# Reshaping a nanobody against L-rhamnose mutarotase

The starting design was a 118-residue nanobody docked on L-rhamnose mutarotase from Bacillales. Its CDR3 loop lay across the target's helices and strands, while CDR2 rested along one helix. All structures and binding changes here came from computation, not experiment.

Target: MSTTRTIGFKIAKLYPDQVKHYEQLHNEIPELNKKYMQEAGIISLRIFRDGVGLFMVVEADSMFEAPERFVDPVVEERWQQLTGACFSEMWVDANEIYAFTRRED

Starting nanobody: QVKLEESGGGLVQAGGSLRLSCAASGSTFNIYRMGWFRQAPGKEREFVADILIGSGLTYYADSVKGRFTIYRDNYKNTVYLQMNSLKPEDTAVYYCNAATYYFIKTYWGQGTQVTVSS

Predicted structure:
């Protein structure tokens, strides 16, 4: 029952006039993109926004080895063109400086 | 699992050009995008450019647009950064970066020094 999950934390920024548009895009994420996220080993992904700041929390199985697979380049290019145009600063890792985990006995 | 090897850094006069290379090896089939970041002494690492491996779509930091061009060699899993019209402000260690879908896994090279003298 031990978990091998890892938590990733990414930070990005949007252009101010792209905030509403970026959020609207995520209301209609294509089903195929969701399938690709699952096939990549994502357990959960959440994006939070404060002002122009974006904060992505990704939980993934650290032992998961994604099989070689086909990702439709047309689907991915369209999604990346739509969302990528919104960023003034692309995703980067944040440093974890503290973690507390409740002990389970 | 993925190894990135940068080359092409060096010393160059302002106004000059350099081309950086980053070769990816190992389990590269899940690599979704590759790109470059740079870090000058005393500053935070900053984004320079990246490219989507599948489509070839490119993105640039505003400070390098029109001067730098990122491109890839489809046969060798190698990404290049052509840097033209170099300025002293471009002096930094340049790091190759590769990421899987949604940045679940990211990989970094060891860095290559670029020094632009006035």
């Amino acid at each position: 029952m031990s978990t091998t999950r890892t938590i990733g934390f990414k930070i990005a920024k949007l252009y101010p006039d792209q905030v509403k548009h970026y959020e609207q895009l995520h209301n209609e994420i294509p089903e195929l993109n969701k399938k690709y996220m699952q096939e990549a080993g994502i357990i959960s992904l959440r994006i939070f926004r404060d002002g122009v700041g974006l904060f992505m929390v990704v939980e993934a199985d650290s032992m998961f080895e994604a099989p070689e697979r086909f990702v439709d380049p047309v689907v991915e290019e369209r999604w990346q063109q739509l969302t990528g145009a919104c960023f003034s600063e692309m995703w980067v890792d944040a440093n974890e400086i503290y973690a507390f985990t409740r002990r389970e006995d | 699992q993925v190894k990135l090897e940068e080359s092409g850094g060096g010393l160059v006069q302002a106004g000059g050009s350099l081309r950086l290379s980053c070769a990816a090896s190992g389990s590269t089939f899940n690599i979704y995008r590759m790109g470059w970041f740079r870090q000058a002494p005393g500053k935070e690492r900053e984004f320079v450019a990246d490219i989507l491996i599948g489509s070839g779509l490119t993105y640039y930091a505003d400070s390098v647009k029109g001067r730098f061009t990122i491109y890839r060699d489809n046969y060798k899993n190698t990404v290049y950064l052509q840097m033209n019209s170099l300025k002293p402000e471009d002096t930094a260690v340049y790091y190759c970066n590769a990421a899987t879908y949604y940045f679940i896994k990211t990989y970094w090279g060891q860095g290559t020094q670029v020094t632009v003298s006035s």

Numbering runs sequentially along each chain, without an antibody scheme. Every mutation was in the nanobody, and each design was compared with the parent sequence, the best so far.

## Design 1

F29K, Y32I and Y59Q replaced three aromatics. Phe29 had touched target Glu68 and Tyr32 target Glu76, while Tyr59 had hydrogen-bonded to the target's Gln80 backbone and covered Gly84 and Met90.

The design underperformed in silico. No reliable pose emerged, perhaps because too much aromatic surface was lost.

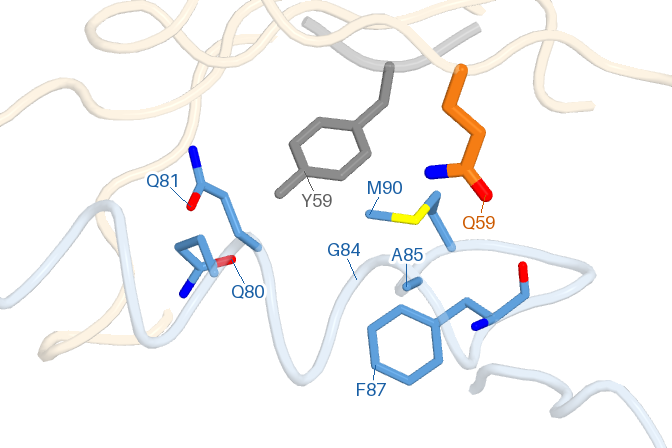
Y59Q near target Gln80, Gly84 and Met90, with the old side chain gray, the new one orange and target residues blue. Only one of the repeated predictions is pictured each time, with dashes for its possible hydrogen bonds; the description keeps to bonds found in a majority of the models.

## Design 2

Next came N30R, S55A and T106D. Asn30 had grazed target Ala66 and Arg69, Ser55 had leaned on target Glu77, and Thr106 had hydrogen-bonded to target Asp93.

The trio was predicted to be highly advantageous and became the parent sequence. The nanobody shifted, giving up framework contacts, and Ala55 nestled against target Gln80 and Gln81 with backbone hydrogen bonds. Closer seating of CDR2 may explain the gain, since Arg30 found no steady partner and Asp106 sat near the target's like-charged Asp93.

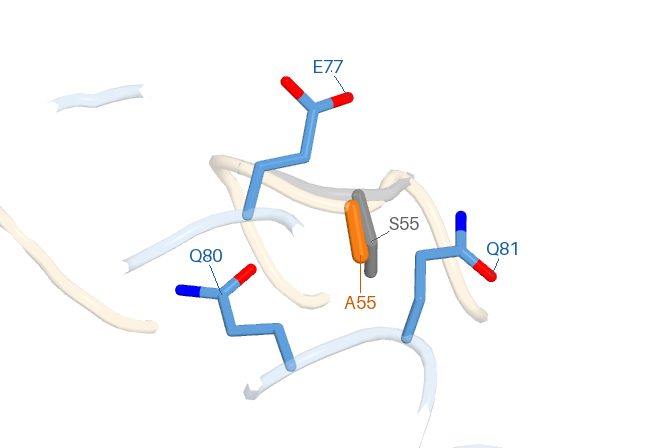
S55A beside target Glu77, Gln80 and Gln81, with the old binder overlaid on the new pose.

## Design 3

L57I altered a CDR2 contact with target Gly84, and Y101I removed a CDR3 ring from target Glu76.

The result was expected to be a stronger binder, and both mutations were kept. Ile57 still met Gly84 and Ile101 only brushed Glu76, so the contacts offered no clear explanation.

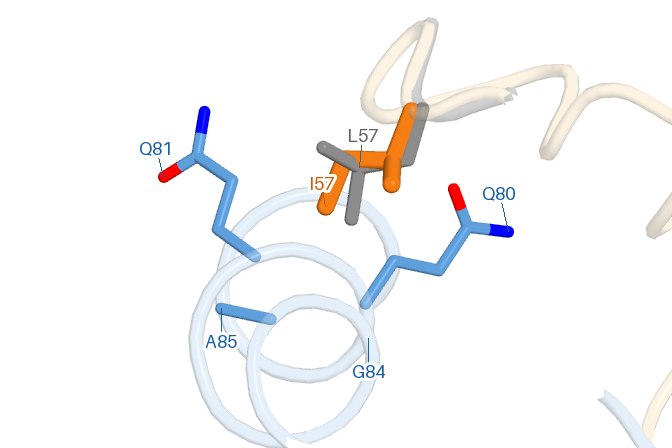
L57I near target Gln81 and Gly84.

## Design 4

This design combined R33F, L52F and Y102K. Arg33 had hydrogen-bonded to the target's Trp91 backbone, and Leu52 had touched target Gln80 and Met90. Tyr102 had bonded to the target's Asn33 backbone and lain against Tyr36, Met37, Ala40 and Ile42.

Binding was predicted to be much weaker, with no dependable pose. Placing a charged lysine in that hydrophobic patch was one plausible cause.

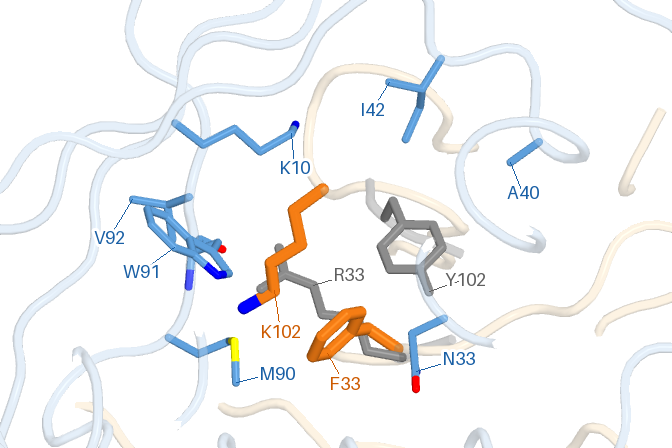
Y102K and R33F near target Ala40, Ile42 and Trp91, overlaid on the earlier pose.

## Design 5

R30M, Y32T and G54N changed CDR1 and CDR2. Arg30 had skimmed target Ala66, Tyr32 had rested on target Gln80, and Gly54 had bonded to that glutamine through its backbone.

The design underperformed badly in silico. Met30 reached target Phe70 and Asn54 target Pro73, but Thr32 only grazed target Glu76. Losing both holds on Gln80 probably outweighed the additions.

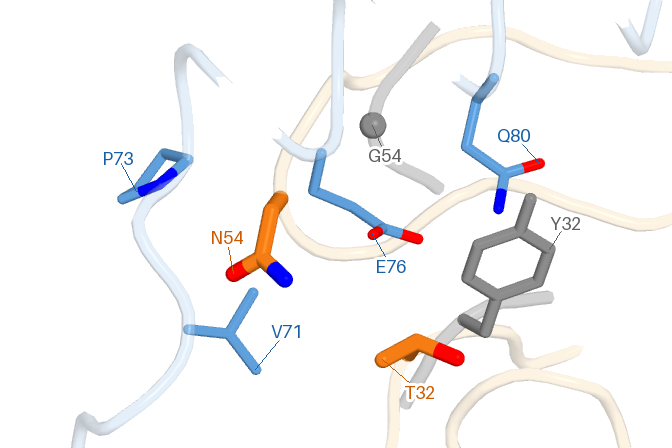
Y32T and G54N near target Pro73, Glu76 and Gln80.

## Design 6

G54K, A55Q and I101N introduced polar side chains. Gly54 and Ala55 had made backbone bonds to target Gln80, and Ile101 had lightly touched target Glu76.

These mutations were predicted to be severely damaging. Lys54 met target Glu77 and Gln55 formed new hydrogen bonds, but Asn101 lacked a stable contact. The pose moved and Phe103 left target Lys10 and Met56, suggesting that local gains had cost CDR3 its fit.

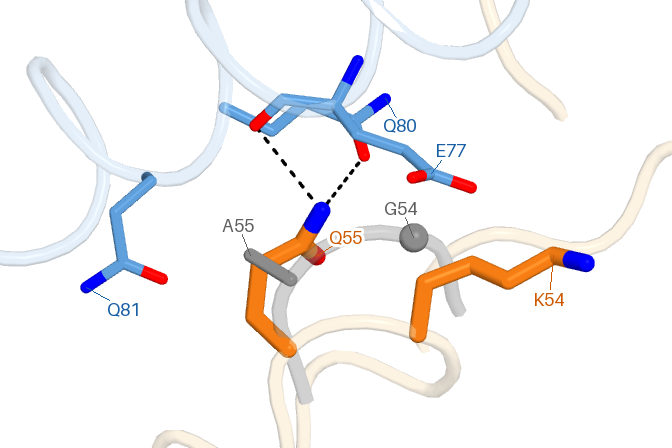
A55Q and G54K beside target Glu77, Gln80 and Gln81.

## Design 7

L52F, I57Y and I101F put rings where aliphatic residues had touched the target: Leu52 at Gln80 and Met90, Ile57 at Gly84, and Ile101, faintly, at Glu76.

A far weaker binder was expected. Phe101 made broad contact, including target Tyr36 and Phe70, while Phe52 and Tyr57 met the target's Glu77–Gln81 stretch. The bulk apparently displaced CDR2, whose backbone bonds to Gln80 disappeared.

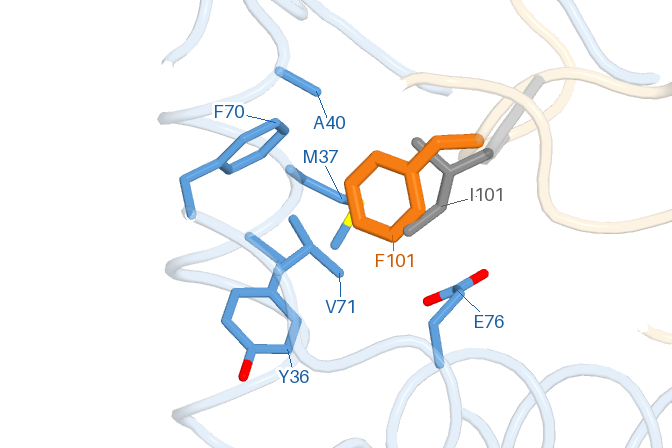
I101F among target Tyr36, Ala40, Phe70, Val71 and Glu76.

## Design 8

Y102R and I104W both fell in CDR3. Tyr102 had occupied the patch around target Met37, and Ile104 had fitted against target Ala40, Ile42 and Ala60.

In silico, the pair fell far behind the parent sequence and yielded no trustworthy pose. A charge and an oversized ring may both have suited this nonpolar surface poorly.

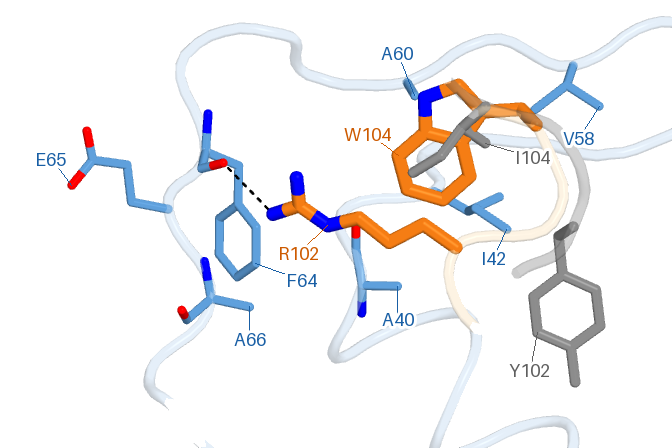
I104W and Y102R near target Ala40, Ile42 and Ala60.

## Design 9

A55S added a hydroxyl beside target Gln80 and Gln81. Y59F removed one that had accompanied a hydrogen bond to the target's Gly84 backbone, from a ring lying on Phe87 and Met90.

The exchange was predicted to be very damaging. Ser55 kept alanine's contacts and Phe59 kept its packing, but the Gly84 bond vanished. That loss was a likely contributor, although serine could not be cleared.

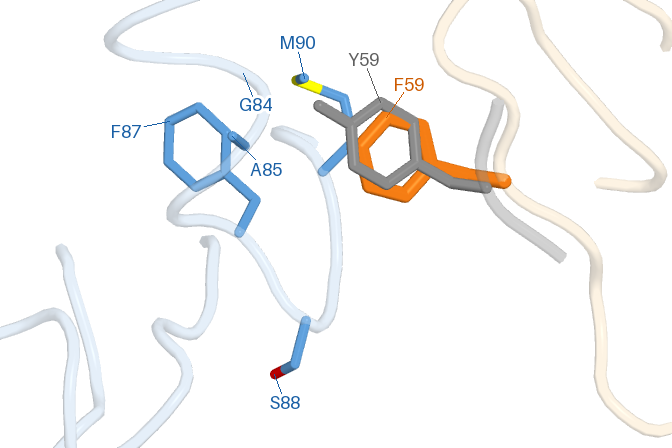
Y59F beside target Gly84, Phe87 and Met90.

## Design 10

R33N, G54R and I101M were tried together. Arg33 had bonded to the target's Trp91 backbone, Gly54 to target Gln80, and Ile101 had scarcely reached target Glu76.

This design outperformed the parent sequence in silico and replaced it. Asn33 met target Met90, and Met101 settled on target Val71 and Glu76. Arg54 kept the backbone bond while extending along target Pro73, Glu76, Glu77 and Gln80. Adding contact while preserving that bond probably helped.

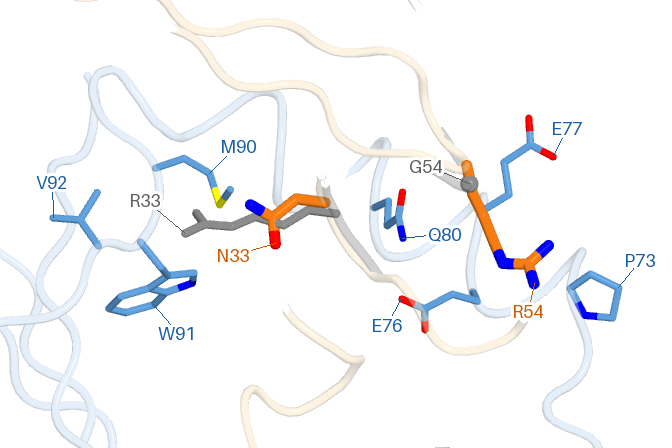
G54R and R33N near target Glu76, Glu77, Gln80 and Met90.

## Design 11

The mutations were I53S, A55S and A99G. Ile53 had brushed target Gln80, Ala55 had sat against Gln80 and Gln81, and Ala99 had lacked a steady partner.

The variant was expected to bind much more weakly, and its placement was uncertain. Serine at 55 was again a suspect, though the other mutations might have loosened the loops.

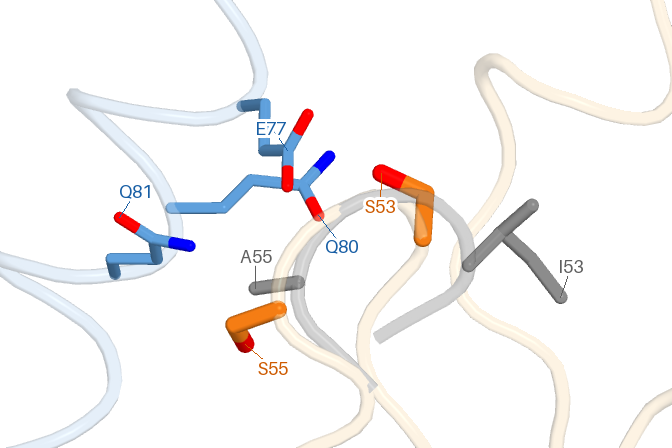
A55S and I53S near target Gln80 and Gln81, overlaid on the earlier pose.

## Design 12

F29A and R30K altered CDR1 residues that had only skimmed the target around Arg69. I57L restored leucine where isoleucine had touched target Gln81 and Gly84.

The set was predicted to be advantageous and was carried forward. Ala29 had no lasting contact, Lys30 lay near the target's like-charged Arg69, and Leu57 stayed on Gly84. Nanobody Asp50 gained contact with target Met90, but the reason for the improvement remained unclear.

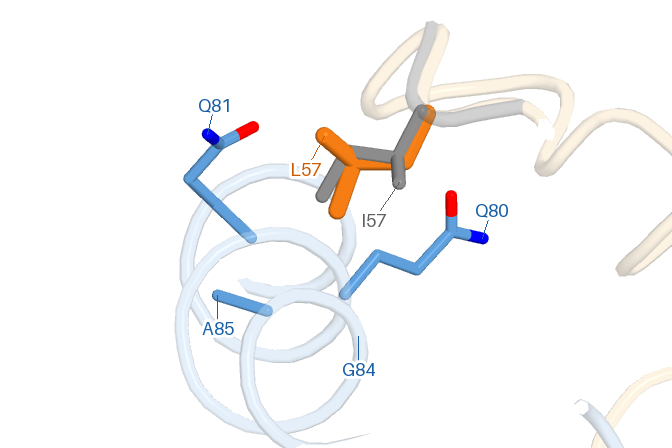
I57L near target Gln81 and Gly84.

## Design 13

R54Y, Y102A and F103E replaced three well-engaged residues. Arg54 had lain along target Glu77 and Gln80, Tyr102 on the patch around target Met37, and Phe103 against target Lys10, Met56 and Trp91.

The design underperformed heavily in silico and had no convincing pose. Stripping both CDR3 rings probably removed essential hydrophobic packing.

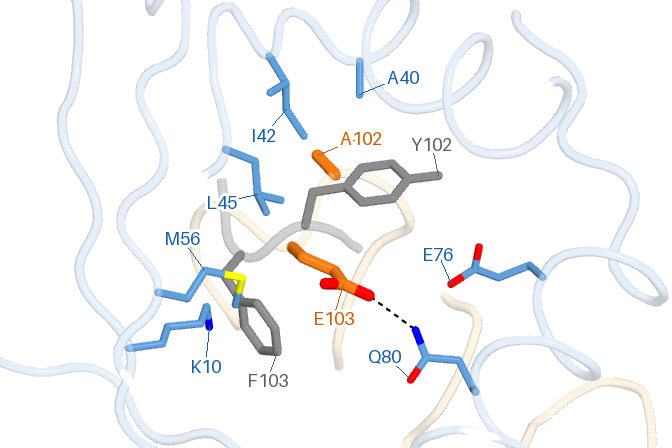
Y102A and F103E near target Lys10, Ile42 and Met56.

## Design 14

Y32N, A55S and Y102F followed. Tyr32 had covered target Gln80 and Met90, Ala55 had abutted target Gln80 and Gln81, and Tyr102 had remained in its hydrophobic patch.

The combination was predicted to be strongly damaging, and no pose was secure. The lost Tyr32 ring or the recurring serine could have been responsible, so the value of Tyr102's hydroxyl stayed unresolved.

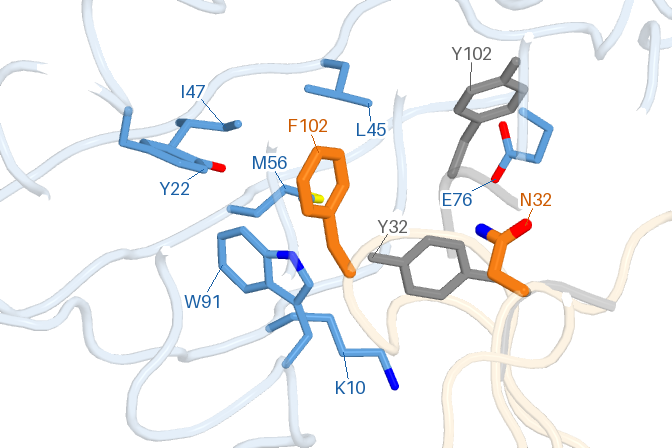
Y102F and Y32N near target Leu45, Met56 and Glu76, overlaid on the earlier pose.

## Design 15

I53L, Y59L and M101F were combined. Ile53 had grazed target Gln80, Tyr59 had bonded to the target's Gly84 backbone, and Met101 had touched target Val71 and Glu76.

A weaker binder was expected. Leu53 changed little, Leu59 retained target Phe87 and Met90, and Phe101 met target Arg69 and Val71. The missing Gly84 bond and a shift that drew CDR1 off Met90 were plausible causes.

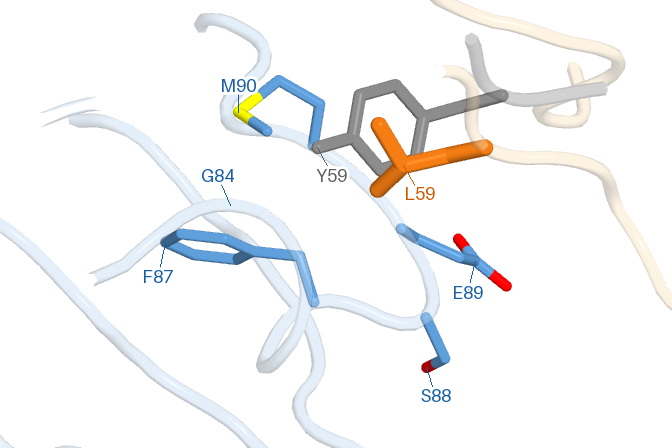
Y59L beside target Gly84, Phe87 and Met90.

## Design 16

A55N and I104Y enlarged two snug residues: Ala55 against target Gln80 and Gln81, and Ile104 against target Ala40, Ile42 and Ala60.

The design trailed far behind in silico. Tyr104 hydrogen-bonded to target Arg69 but lost Ala60, while Asn55 lost the backbone bond and hardly reached the glutamines. The pose shifted, suggesting crowding.

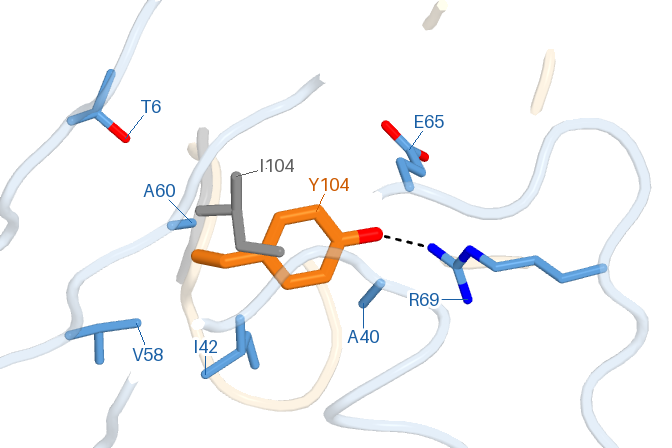
I104Y near target Ala40, Ile42, Ala60 and Arg69.

## The best design

Design 12 was the best overall, with a confidently modelled interface and much stronger predicted binding than the start. It carried F29A, N30K, R33N, G54R, S55A, Y101M and T106D, and its Asp106 formed a salt bridge with target Lys10.

Final nanobody: QVKLEESGGGLVQAGGSLRLSCAASGSTAKIYNMGWFRQAPGKEREFVADILIRAGLTYYADSVKGRFTIYRDNYKNTVYLQMNSLKPEDTAVYYCNAATMYFIKDYWGQGTQVTVSS

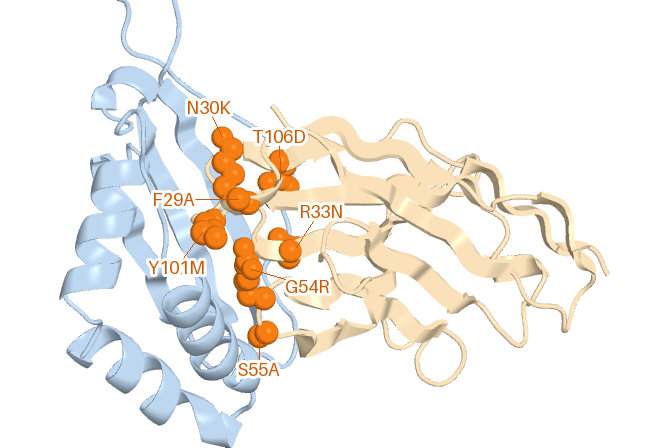
The final complex, with the target pale blue, the nanobody pale orange and side chains differing from the start as orange spheres.

## What the target wants

Because mutations came in groups, individual preferences remained inferences. The predictions favored a hydrophobic CDR3: Tyr102 on target Tyr36, Met37, Ala40 and Ile42, Phe103 on target Met56 and Trp91, and compact Ile104 toward target Ala60. Methionine or isoleucine suited position 101.

In CDR2, they favored Arg54 and small Ala55, both making backbone bonds to target Gln80, with aliphatic residues at 52 and 57. Tyr59 supplied packing and a hydrogen bond to target Gly84, while CDR1's Tyr32 covered target Gln80 and Met90.

They disfavored charges at 102 or 103, rings at 52, 57 or 104, polar replacements at 55, and giving up either Tyr32 or Tyr59. Extra contacts did not compensate when the existing hold on Gln80 or the hydrophobic surface was lost.